Scientist: The target is the Lactococcus S4 domain-containing protein YaaA: MQNYILFEEYITLGKLLKELGLIATGGQAKAFLAAHEGDVFYNHTPETRRGKKCWEGDLLEIPSLDVAVTFCLASKEEMAEHVAQKEEKMRVAALVKKMNEENKASKPAKKVAPRFPGRR

The starting nanobody, numbered sequentially along its chain, is: QVQLQESGGGLVQAGGSLRLSCAASGRLSFVFKLAWFRQTPGKEREFVAAIGIFGGNTLYADSVKGRLTISRGNAKNTVSLQMNVLKPDDTAVYYCAAIGQGVGNPNYYWGQGTQVTVSS

Predicted starting complex, target first:
């Protein structure tokens, strides 16, 4: 059982599938849910809607993929860390956008690149 | 939090093999991926391989495809890196990582690292 931390009141099922790494883009959510029809359960009830809101204390299950996720509201401490990281992420995103406009000639395949918030 | 313990590093001749292992403990309900990274002196830590906890999906850096294999161990909280046809360029400290939620900027939890030295 995994615990997903909610920084807002809910997360939509489509966004969650992306967060869990089950789809690469939000646009893939409808195809994913159709392909897994009968294997996706929200609070033990079949679910097929990518717009389904997932709330604190609820349970999402996809048994064939060993998915079992419950949702937890962020603590005050977790929320403070999230806001601080979001502000830094927005500054970095603006810088990357400017750099990408200057470097339009190449689009290398994206890889998982670590960010080191702690130890080096 | 999450504690990670690597094992299996050492000295090996070029062309040889090693198997690294990592055991994770602690707040594992917030972990969505397990991974290996490596670092050589004077360089940034680089991604090697990752495995998701849902469905066992794997991702590899291009530099290691076909030679290094990430897998889950017998216990759900363990991950291994099988390293074949080792080259001197594979010499590094190898770090196990647990990766939390968040696309693009997840929280990382690091082990202490294990030295791999490949002699020519």
């Amino acid at each position: 059982m995994q615990n997903y931390i909610l920084f807002e009141e809910y997360i939509t099922l489509g966004k969650l599938l992306k967060e869990l790494g089950l789809i690469a883009t939000g646009g893939q959510a409808k195809a994913f849910l159709a392909a897994h029809e009968g294997d996706v359960f929200y609070n033990h009830t079949p679910e097929t809607r990518r717009g389904k809101k997932c709330w604190e204390g609820d349970l999402l299950e996809i048994p064939s993929l060993d998915v079992a996720v419950t949702f937890c509201l962020a603590s005050k401490e977790e929320m403070a860390e999230h806001v601080a990281q979001k502000e830094e992420k927005m500054r970095v995103a603006a810088l990357v956008k400017k750099m990408n406009e200057e470097n339009k000639a190449s689009k290398p395949a994206k890889k998982v690149a670590p960010r080191f918030p702690g130890r080096r | 939090q999450v504690q990670l313990q690597e094992s299996g590093g050492g000295l090996v001749q070029a062309g040889g093999s090693l198997r690294l292992s990592c055991a994770a403990s602690g707040r594992l309900s917030f972990v969505f991926k397990l991974a290996w990274f490596r670092q050589t002196p004077g360089k940034e830590r680089e991604f090697v391989a990752a495995i998701g906890i849902f469905g066992g999906n794997t991702l590899y850096a291009d530099s290691v495809k076909g030679r290094l294999t990430i897998s889950r161990g017998n216990a759900k909280n363990t991950v291994s890196l099988q390293m074949n046809v080792l080259k001197p360029d594979d010499t590094a400290v190898y770090y196990c990582a647990a990766i939390g939620q968040g696309v693009g900027n997840p929280n990382y939890y690091w082990g202490q690292g294990t030295q791999v030295t490949v002699s020519s």

Colleague: Every structure and binding outcome we discuss is a computational prediction, not a measurement.

Scientist: What does L59Y/G104N do to the nanobody?

Colleague: Neither L59 in CDR2 nor G104 in CDR3 has a consistent target contact. The modelled interface improves, and this mutant becomes the parent sequence for further substitutions. The pose shifts, but neither new residue gains a lasting contact, so contacts don't explain the gain.

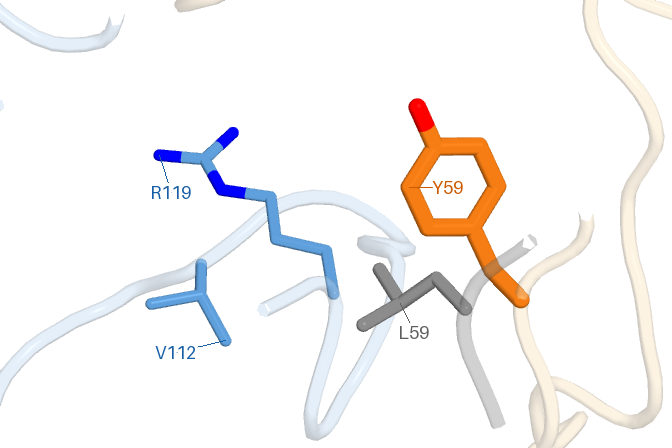
L59Y with target V112 and R119, showing the old side chain in gray, the new in orange and target residues in blue. Only one of the repeated predictions is pictured each time, with dashes for its possible hydrogen bonds; the discussion ignores those that don't recur across predictions.

Scientist: And K33A/F54G?

Colleague: K33 in CDR1 has no regular partner, while F54 in CDR2 nestles among target Q2, L20, D66, V67 and V69. Predicted binding is far weaker, with no reliable pose. Removing the ring probably empties a largely hydrophobic patch, though K33A may contribute.

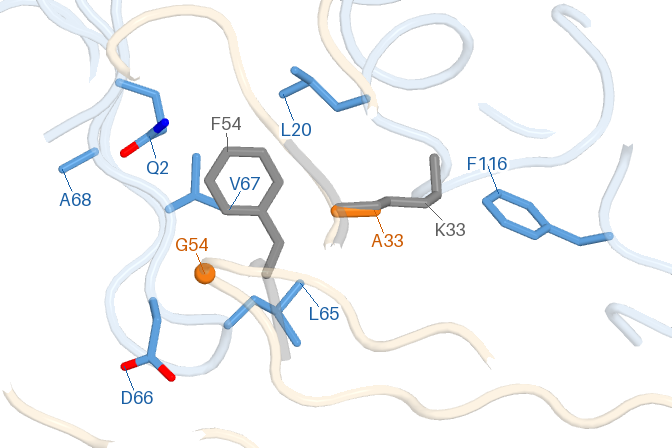
K33A/F54G with target Q2, L20, D66, V67 and F116.

Scientist: How about S29N/G55Y?

Colleague: S29 in CDR1 hydrogen-bonds to target Q2 and N3, and G55 in CDR2 pairs backbones with target L65. The modelled interface deteriorates sharply, leaving the placement uncertain. Larger side chains may interfere with these close backbone approaches.

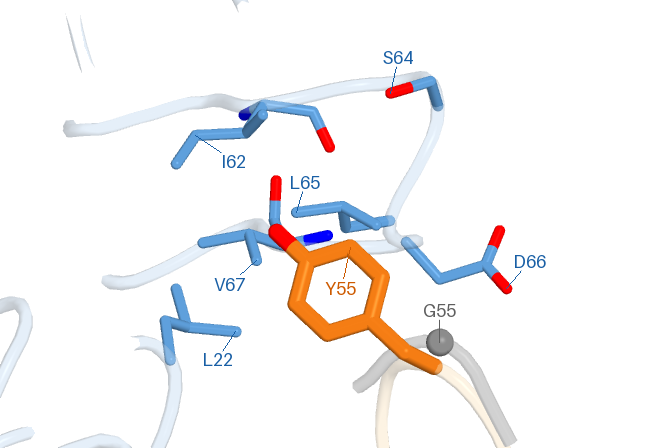
G55Y with target L22, L65 and D66.

Scientist: What happens with F30W/Q101Y?

Colleague: F30 in CDR1 rests against target N3 and I5. Q101 in CDR3 lies against target Y4 and I5, hydrogen-bonding to the latter's backbone. This mutant is far inferior by the score and has no dependable pose. Bulkier rings may crowd the target strand, and tyrosine lacks glutamine's amide.

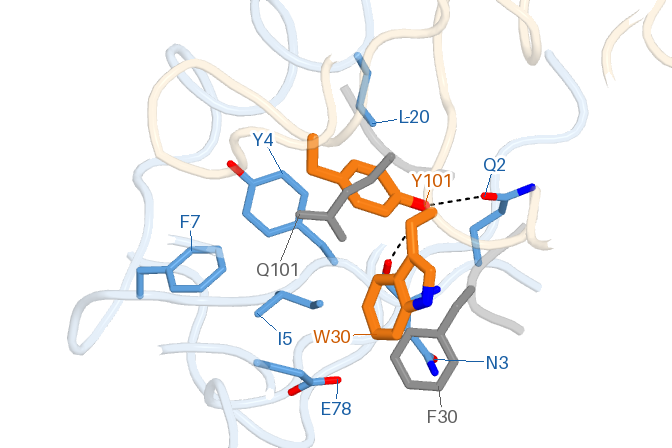
F30W/Q101Y with target N3, Y4 and I5.

Scientist: What about L28Q/Y59R?

Colleague: L28 in CDR1 makes a backbone hydrogen bond to target Q2, and Y59 has no persistent contact. Predicted binding becomes much weaker, and no clear pose emerges. Glutamine could make the same backbone bond, so the contacts offer little explanation.

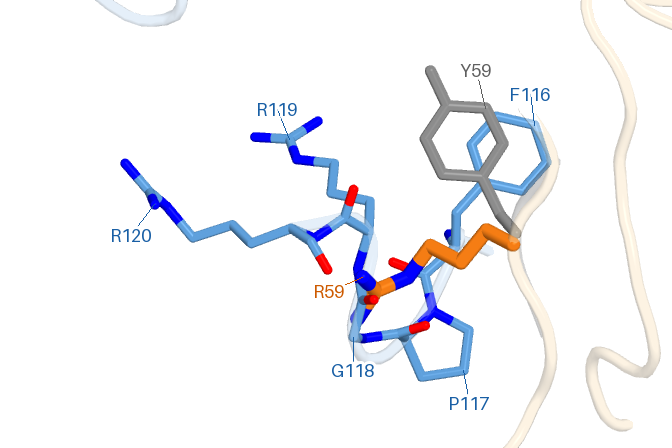
Y59R with target F116, P117 and R119.

Scientist: How does Q101F/V103P fare in CDR3?

Colleague: Q101 holds target Y4 and I5, while V103 leans on target E19. The modelled interface deteriorates greatly, with no convincing arrangement. Phenylalanine's side chain cannot replace glutamine's hydrogen bond, and proline restricts the loop; either could be responsible.

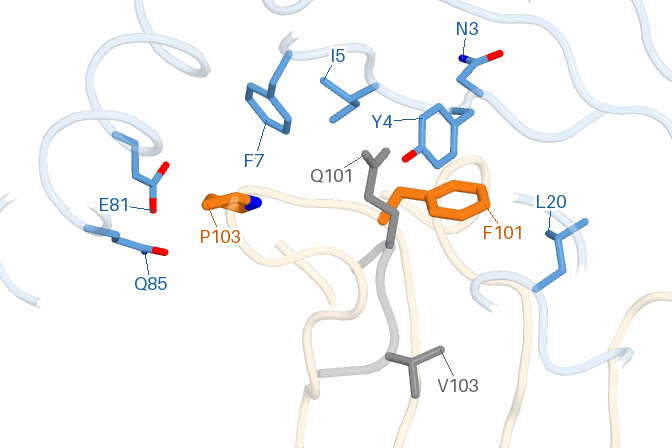
Q101F/V103P with target Y4, I5 and Q85.

Scientist: And F32L/K33R in CDR1?

Colleague: F32 sits against target Q2, Y4 and L20, whereas K33 has no fixed partner. By the score, the mutant is far inferior. In a shifted pose, L32 meets target E19 and R33 bonds to the backbone of target K18. Other hydrogen bonds form, but binder S29 and F30 lose contacts with target N3, suggesting that CDR1 is less well seated.

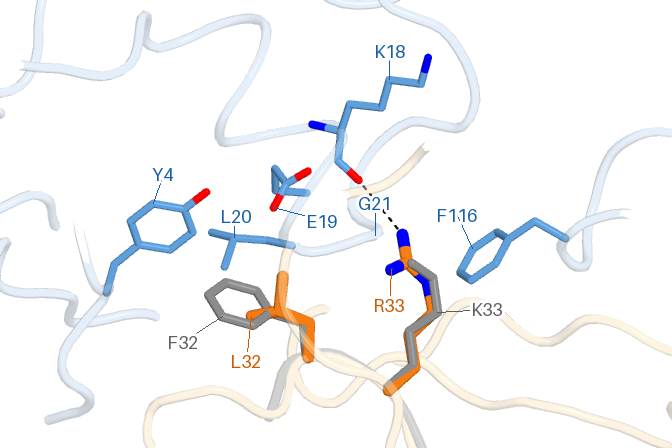
F32L/K33R with target Y4, K18, E19 and L20.

Scientist: What comes of S29Y/F54I?

Colleague: S29 bonds to target Q2 and N3, and F54 covers the patch around target L20 and V67. Predicted binding is far weaker, and the pose is unresolved. Tyrosine may be too large beside the strand, or branched isoleucine may fit poorly where a flat ring sits.

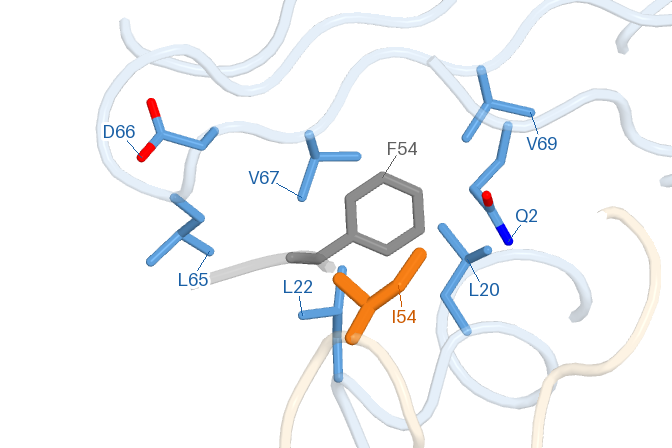
F54I with target Q2, L20, V67 and V69.

Scientist: What does R27Y/Y108L do?

Colleague: R27 in CDR1 forms a salt bridge with target E78, while Y108 in CDR3 has no consistent contact. The modelled interface deteriorates severely, without a trustworthy pose. Losing the charge pair is a plausible cause, though Y108 might also support its loop.

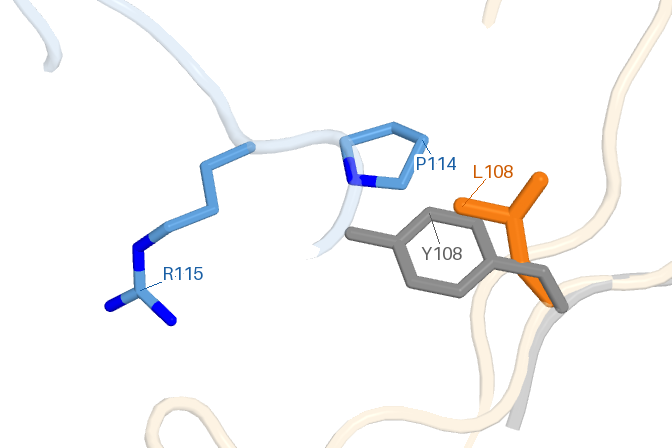
Y108L with target P114 and R115.

Scientist: And R27E/F54I?

Colleague: R27 pairs with target E78, and F54 occupies the patch around target V67. This mutant is much inferior by the score and cannot be placed reliably. Glutamate could repel target E78, but that effect cannot be separated from losing the ring.

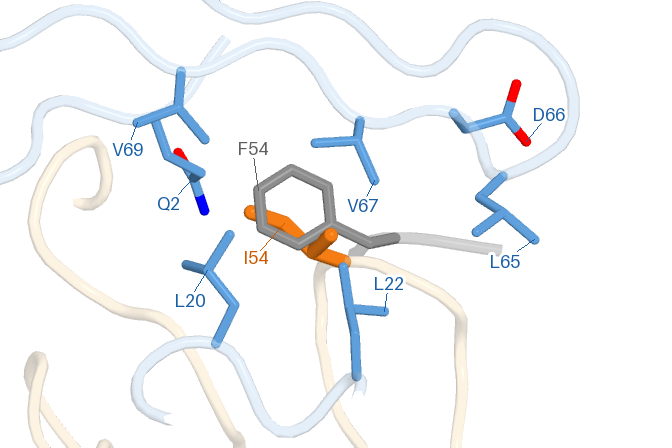
F54I with target L20, D66, V67 and V69.

Scientist: How about A50L/G102E?

Colleague: A50 in CDR2 has no lasting contact, and G102 in CDR3 only grazes target E19. Predicted binding is much weaker. The pose shifts, L50 brushes target P117, and E102 makes a backbone hydrogen bond to target E19 while bringing two negative charges together. That repulsion and lost contacts, including binder R27's salt bridge, probably outweigh the gains.

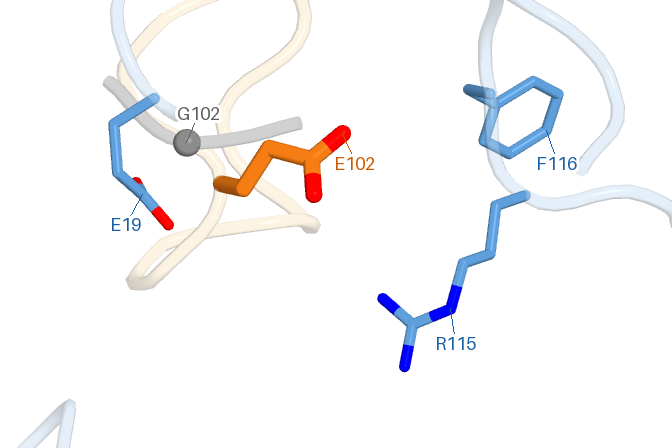
G102E with target E19, R115 and F116.

Scientist: What about K33G/G102V?

Colleague: K33 lacks a regular partner, and G102 lies at the edge of target E19. The modelled interface deteriorates markedly, with no settled pose. Perhaps binder position 102 needs glycine's small size or flexibility, or K33 helps organize the nanobody.

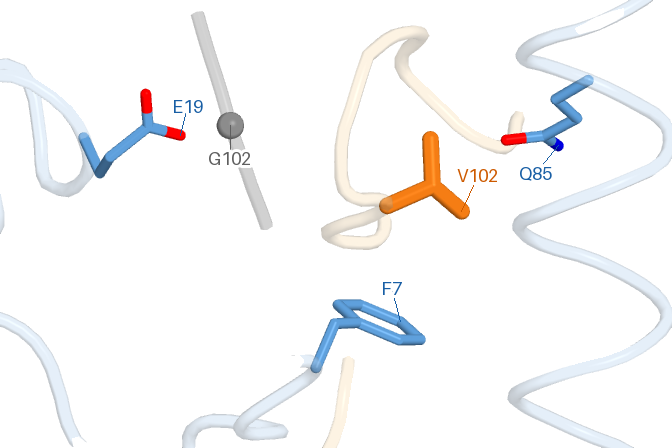
G102V with target F7, E19 and Q85.

Scientist: What happens with F30Y/I99V?

Colleague: F30 rests on target N3 and I5, while I99 in CDR3 has no persistent contact. Predicted binding is stronger, making this the new parent sequence. In a shifted pose, Y30 keeps the packing and adds a hydrogen bond to target N3; V99 gains no regular partner. The added bond may help, although neither substitution is tested alone.

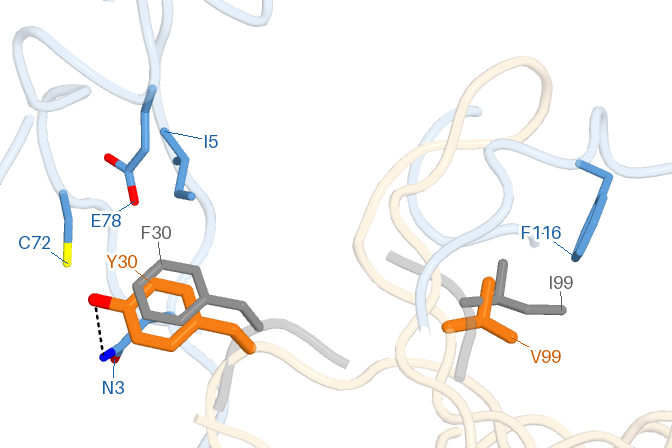
F30Y/I99V with target N3, I5 and F116.

Scientist: And V99I/N104G, which restores two starting residues?

Colleague: V99 has no consistent contact, and N104 just brushes target R115. The result is far inferior by the score. The pose moves, I99 meets target F116, G104 grazes target K89, and binder G55 loses its bond to target L65. V99, N104 or both may therefore matter through loop shape.

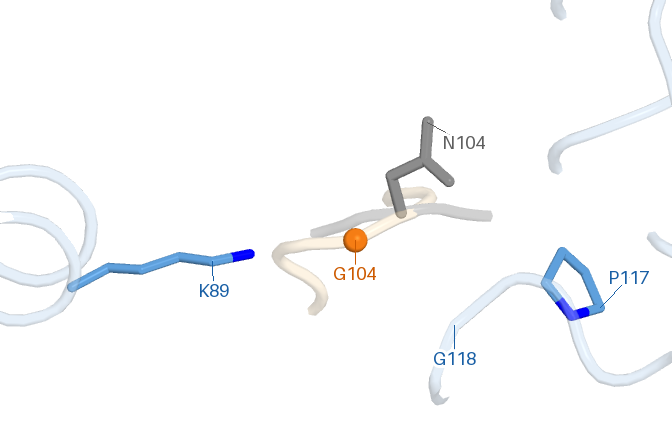
N104G with target K89, P117 and G118.

Scientist: How does Y30L/Q101L fare?

Colleague: Between them, Y30 and Q101 pack and hydrogen-bond along target N3, Y4 and I5. Predicted binding is far weaker, with no credible pose. Leucine offers neither a ring nor a polar group, so hydrophobicity alone seems insufficient along this strand.

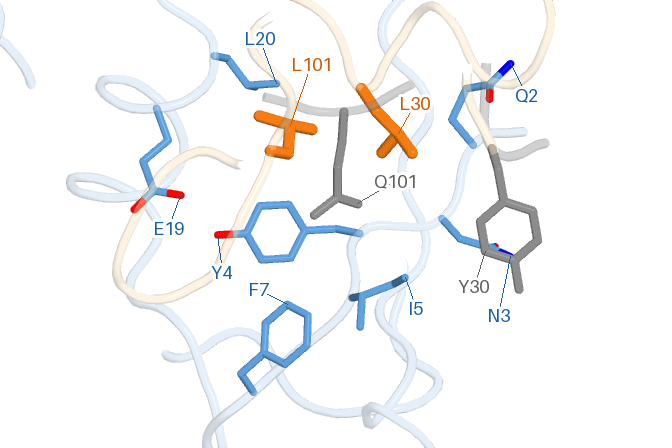
Y30L/Q101L with target N3, Y4 and I5.

Scientist: What about F32V/N57L?

Colleague: F32 contacts target Q2, Y4 and L20, while N57 in CDR2 scarcely reaches target G21. The modelled interface deteriorates greatly. The nanobody adopts a different pose, with V32 against target E19 and L20. L57 pairs backbones with target G21 and lies along L22, I23 and A24, apparently without making up for the missing ring.

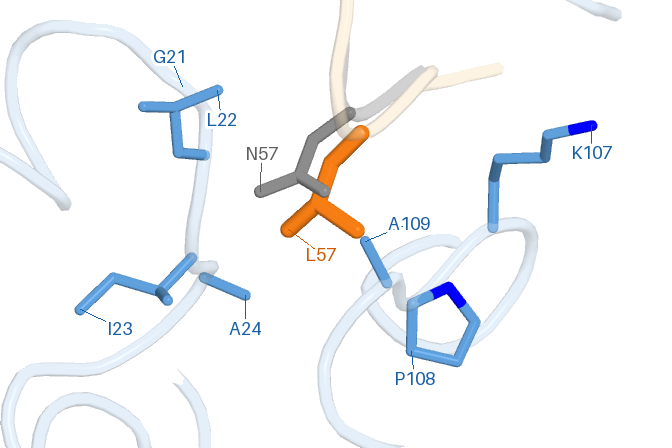
N57L with target G21, L22, I23 and A24.

Scientist: And L28D/Y109H?

Colleague: L28 has its backbone bond to target Q2, and Y109 in CDR3 has no lasting contact. By the score this is far inferior, and its placement is uncertain. The contacts don't explain why, though either original side chain might support a loop.

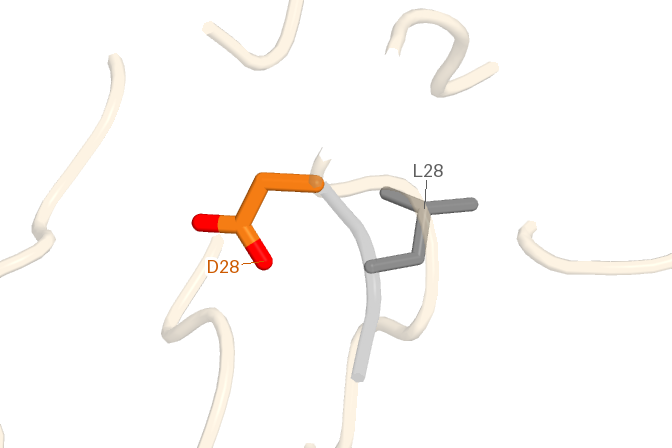
L28D, with no target residue near enough to be drawn.

Scientist: What does N57I/V103W do?

Colleague: N57 lightly touches target G21, and V103 leans on target E19. The modelled interface improves, and this becomes the parent sequence. I57 pairs backbones with target G21 and packs against G21, I23 and A24, while W103 meets target F116. As the pose shifts, binder N104 gains a backbone bond to target Q85, and binder S29 loses some hydrogen bonds. Added hydrophobic burial at either substituted position probably outweighs the losses.

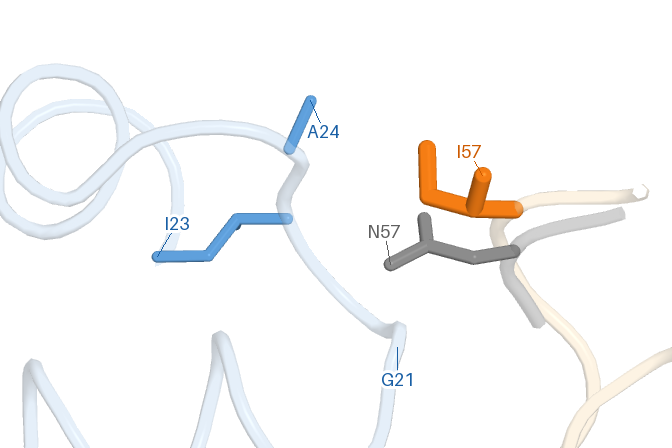
N57I with target G21, I23 and A24.

Scientist: How about F32H/Y108I?

Colleague: F32 now touches target Q2, N3, Y4 and L20, and Y108 hydrogen-bonds to the backbone of target F116. Predicted binding is much weaker. In a shifted pose, H32 keeps target Y4 and bonds to the backbone of N3, but loses Q2 and L20. I108 has no stable contact. A more polar ring may suit target L20 poorly, and losing tyrosine's bond may add to the cost.

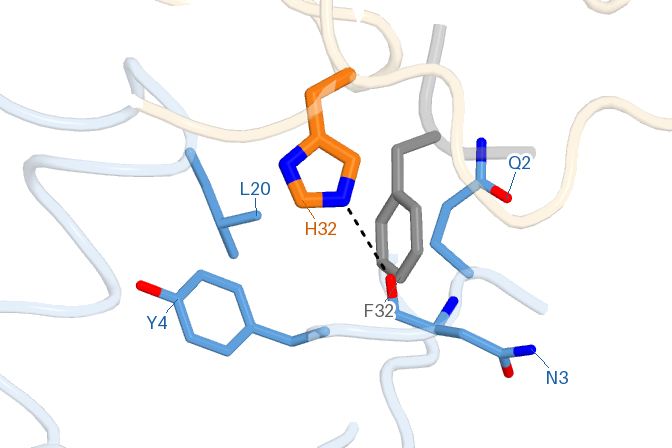
F32H with target Q2, N3, Y4 and L20.

Scientist: Which design is best overall?

Colleague: The one carrying F30Y/N57I/L59Y/I99V/V103W/G104N. It is far superior to the start by the score, and its interface is predicted with confidence.

Its sequence is: QVQLQESGGGLVQAGGSLRLSCAASGRLSYVFKLAWFRQTPGKEREFVAAIGIFGGITYYADSVKGRLTISRGNAKNTVSLQMNVLKPDDTAVYYCAAVGQGWNNPNYYWGQGTQVTVSS

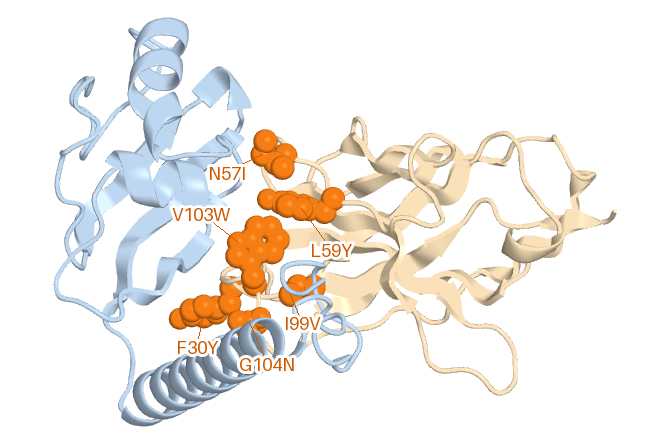
The whole final complex, with the target pale blue, the binder pale orange and side chains that differ from the start as orange spheres.

Scientist: So what does this target want from a binder?

Colleague: The predictions favor a grip on the target strand from Q2 to I5: backbone hydrogen bonds from binder L28, S29 and V31, aromatic packing from Y30, and an amide at Q101. Phenylalanines at binder positions 32 and 54 cover the area around target L20. Further out, they favor hydrophobic I57 against target I23 and A24, together with W103 against target F116, whose backbone bonds to binder Y108. Binder Y59, V99 and N104 are retained, with less clear roles.

Because substitutions come in pairs, single-position preferences remain inferences. Still, the predictions argue against replacing the binder's phenylalanines at 32 and 54 or glutamine at 101, enlarging S29, G55 or G102, removing R27's positive charge, or placing acidic side chains beside target E19 or E78.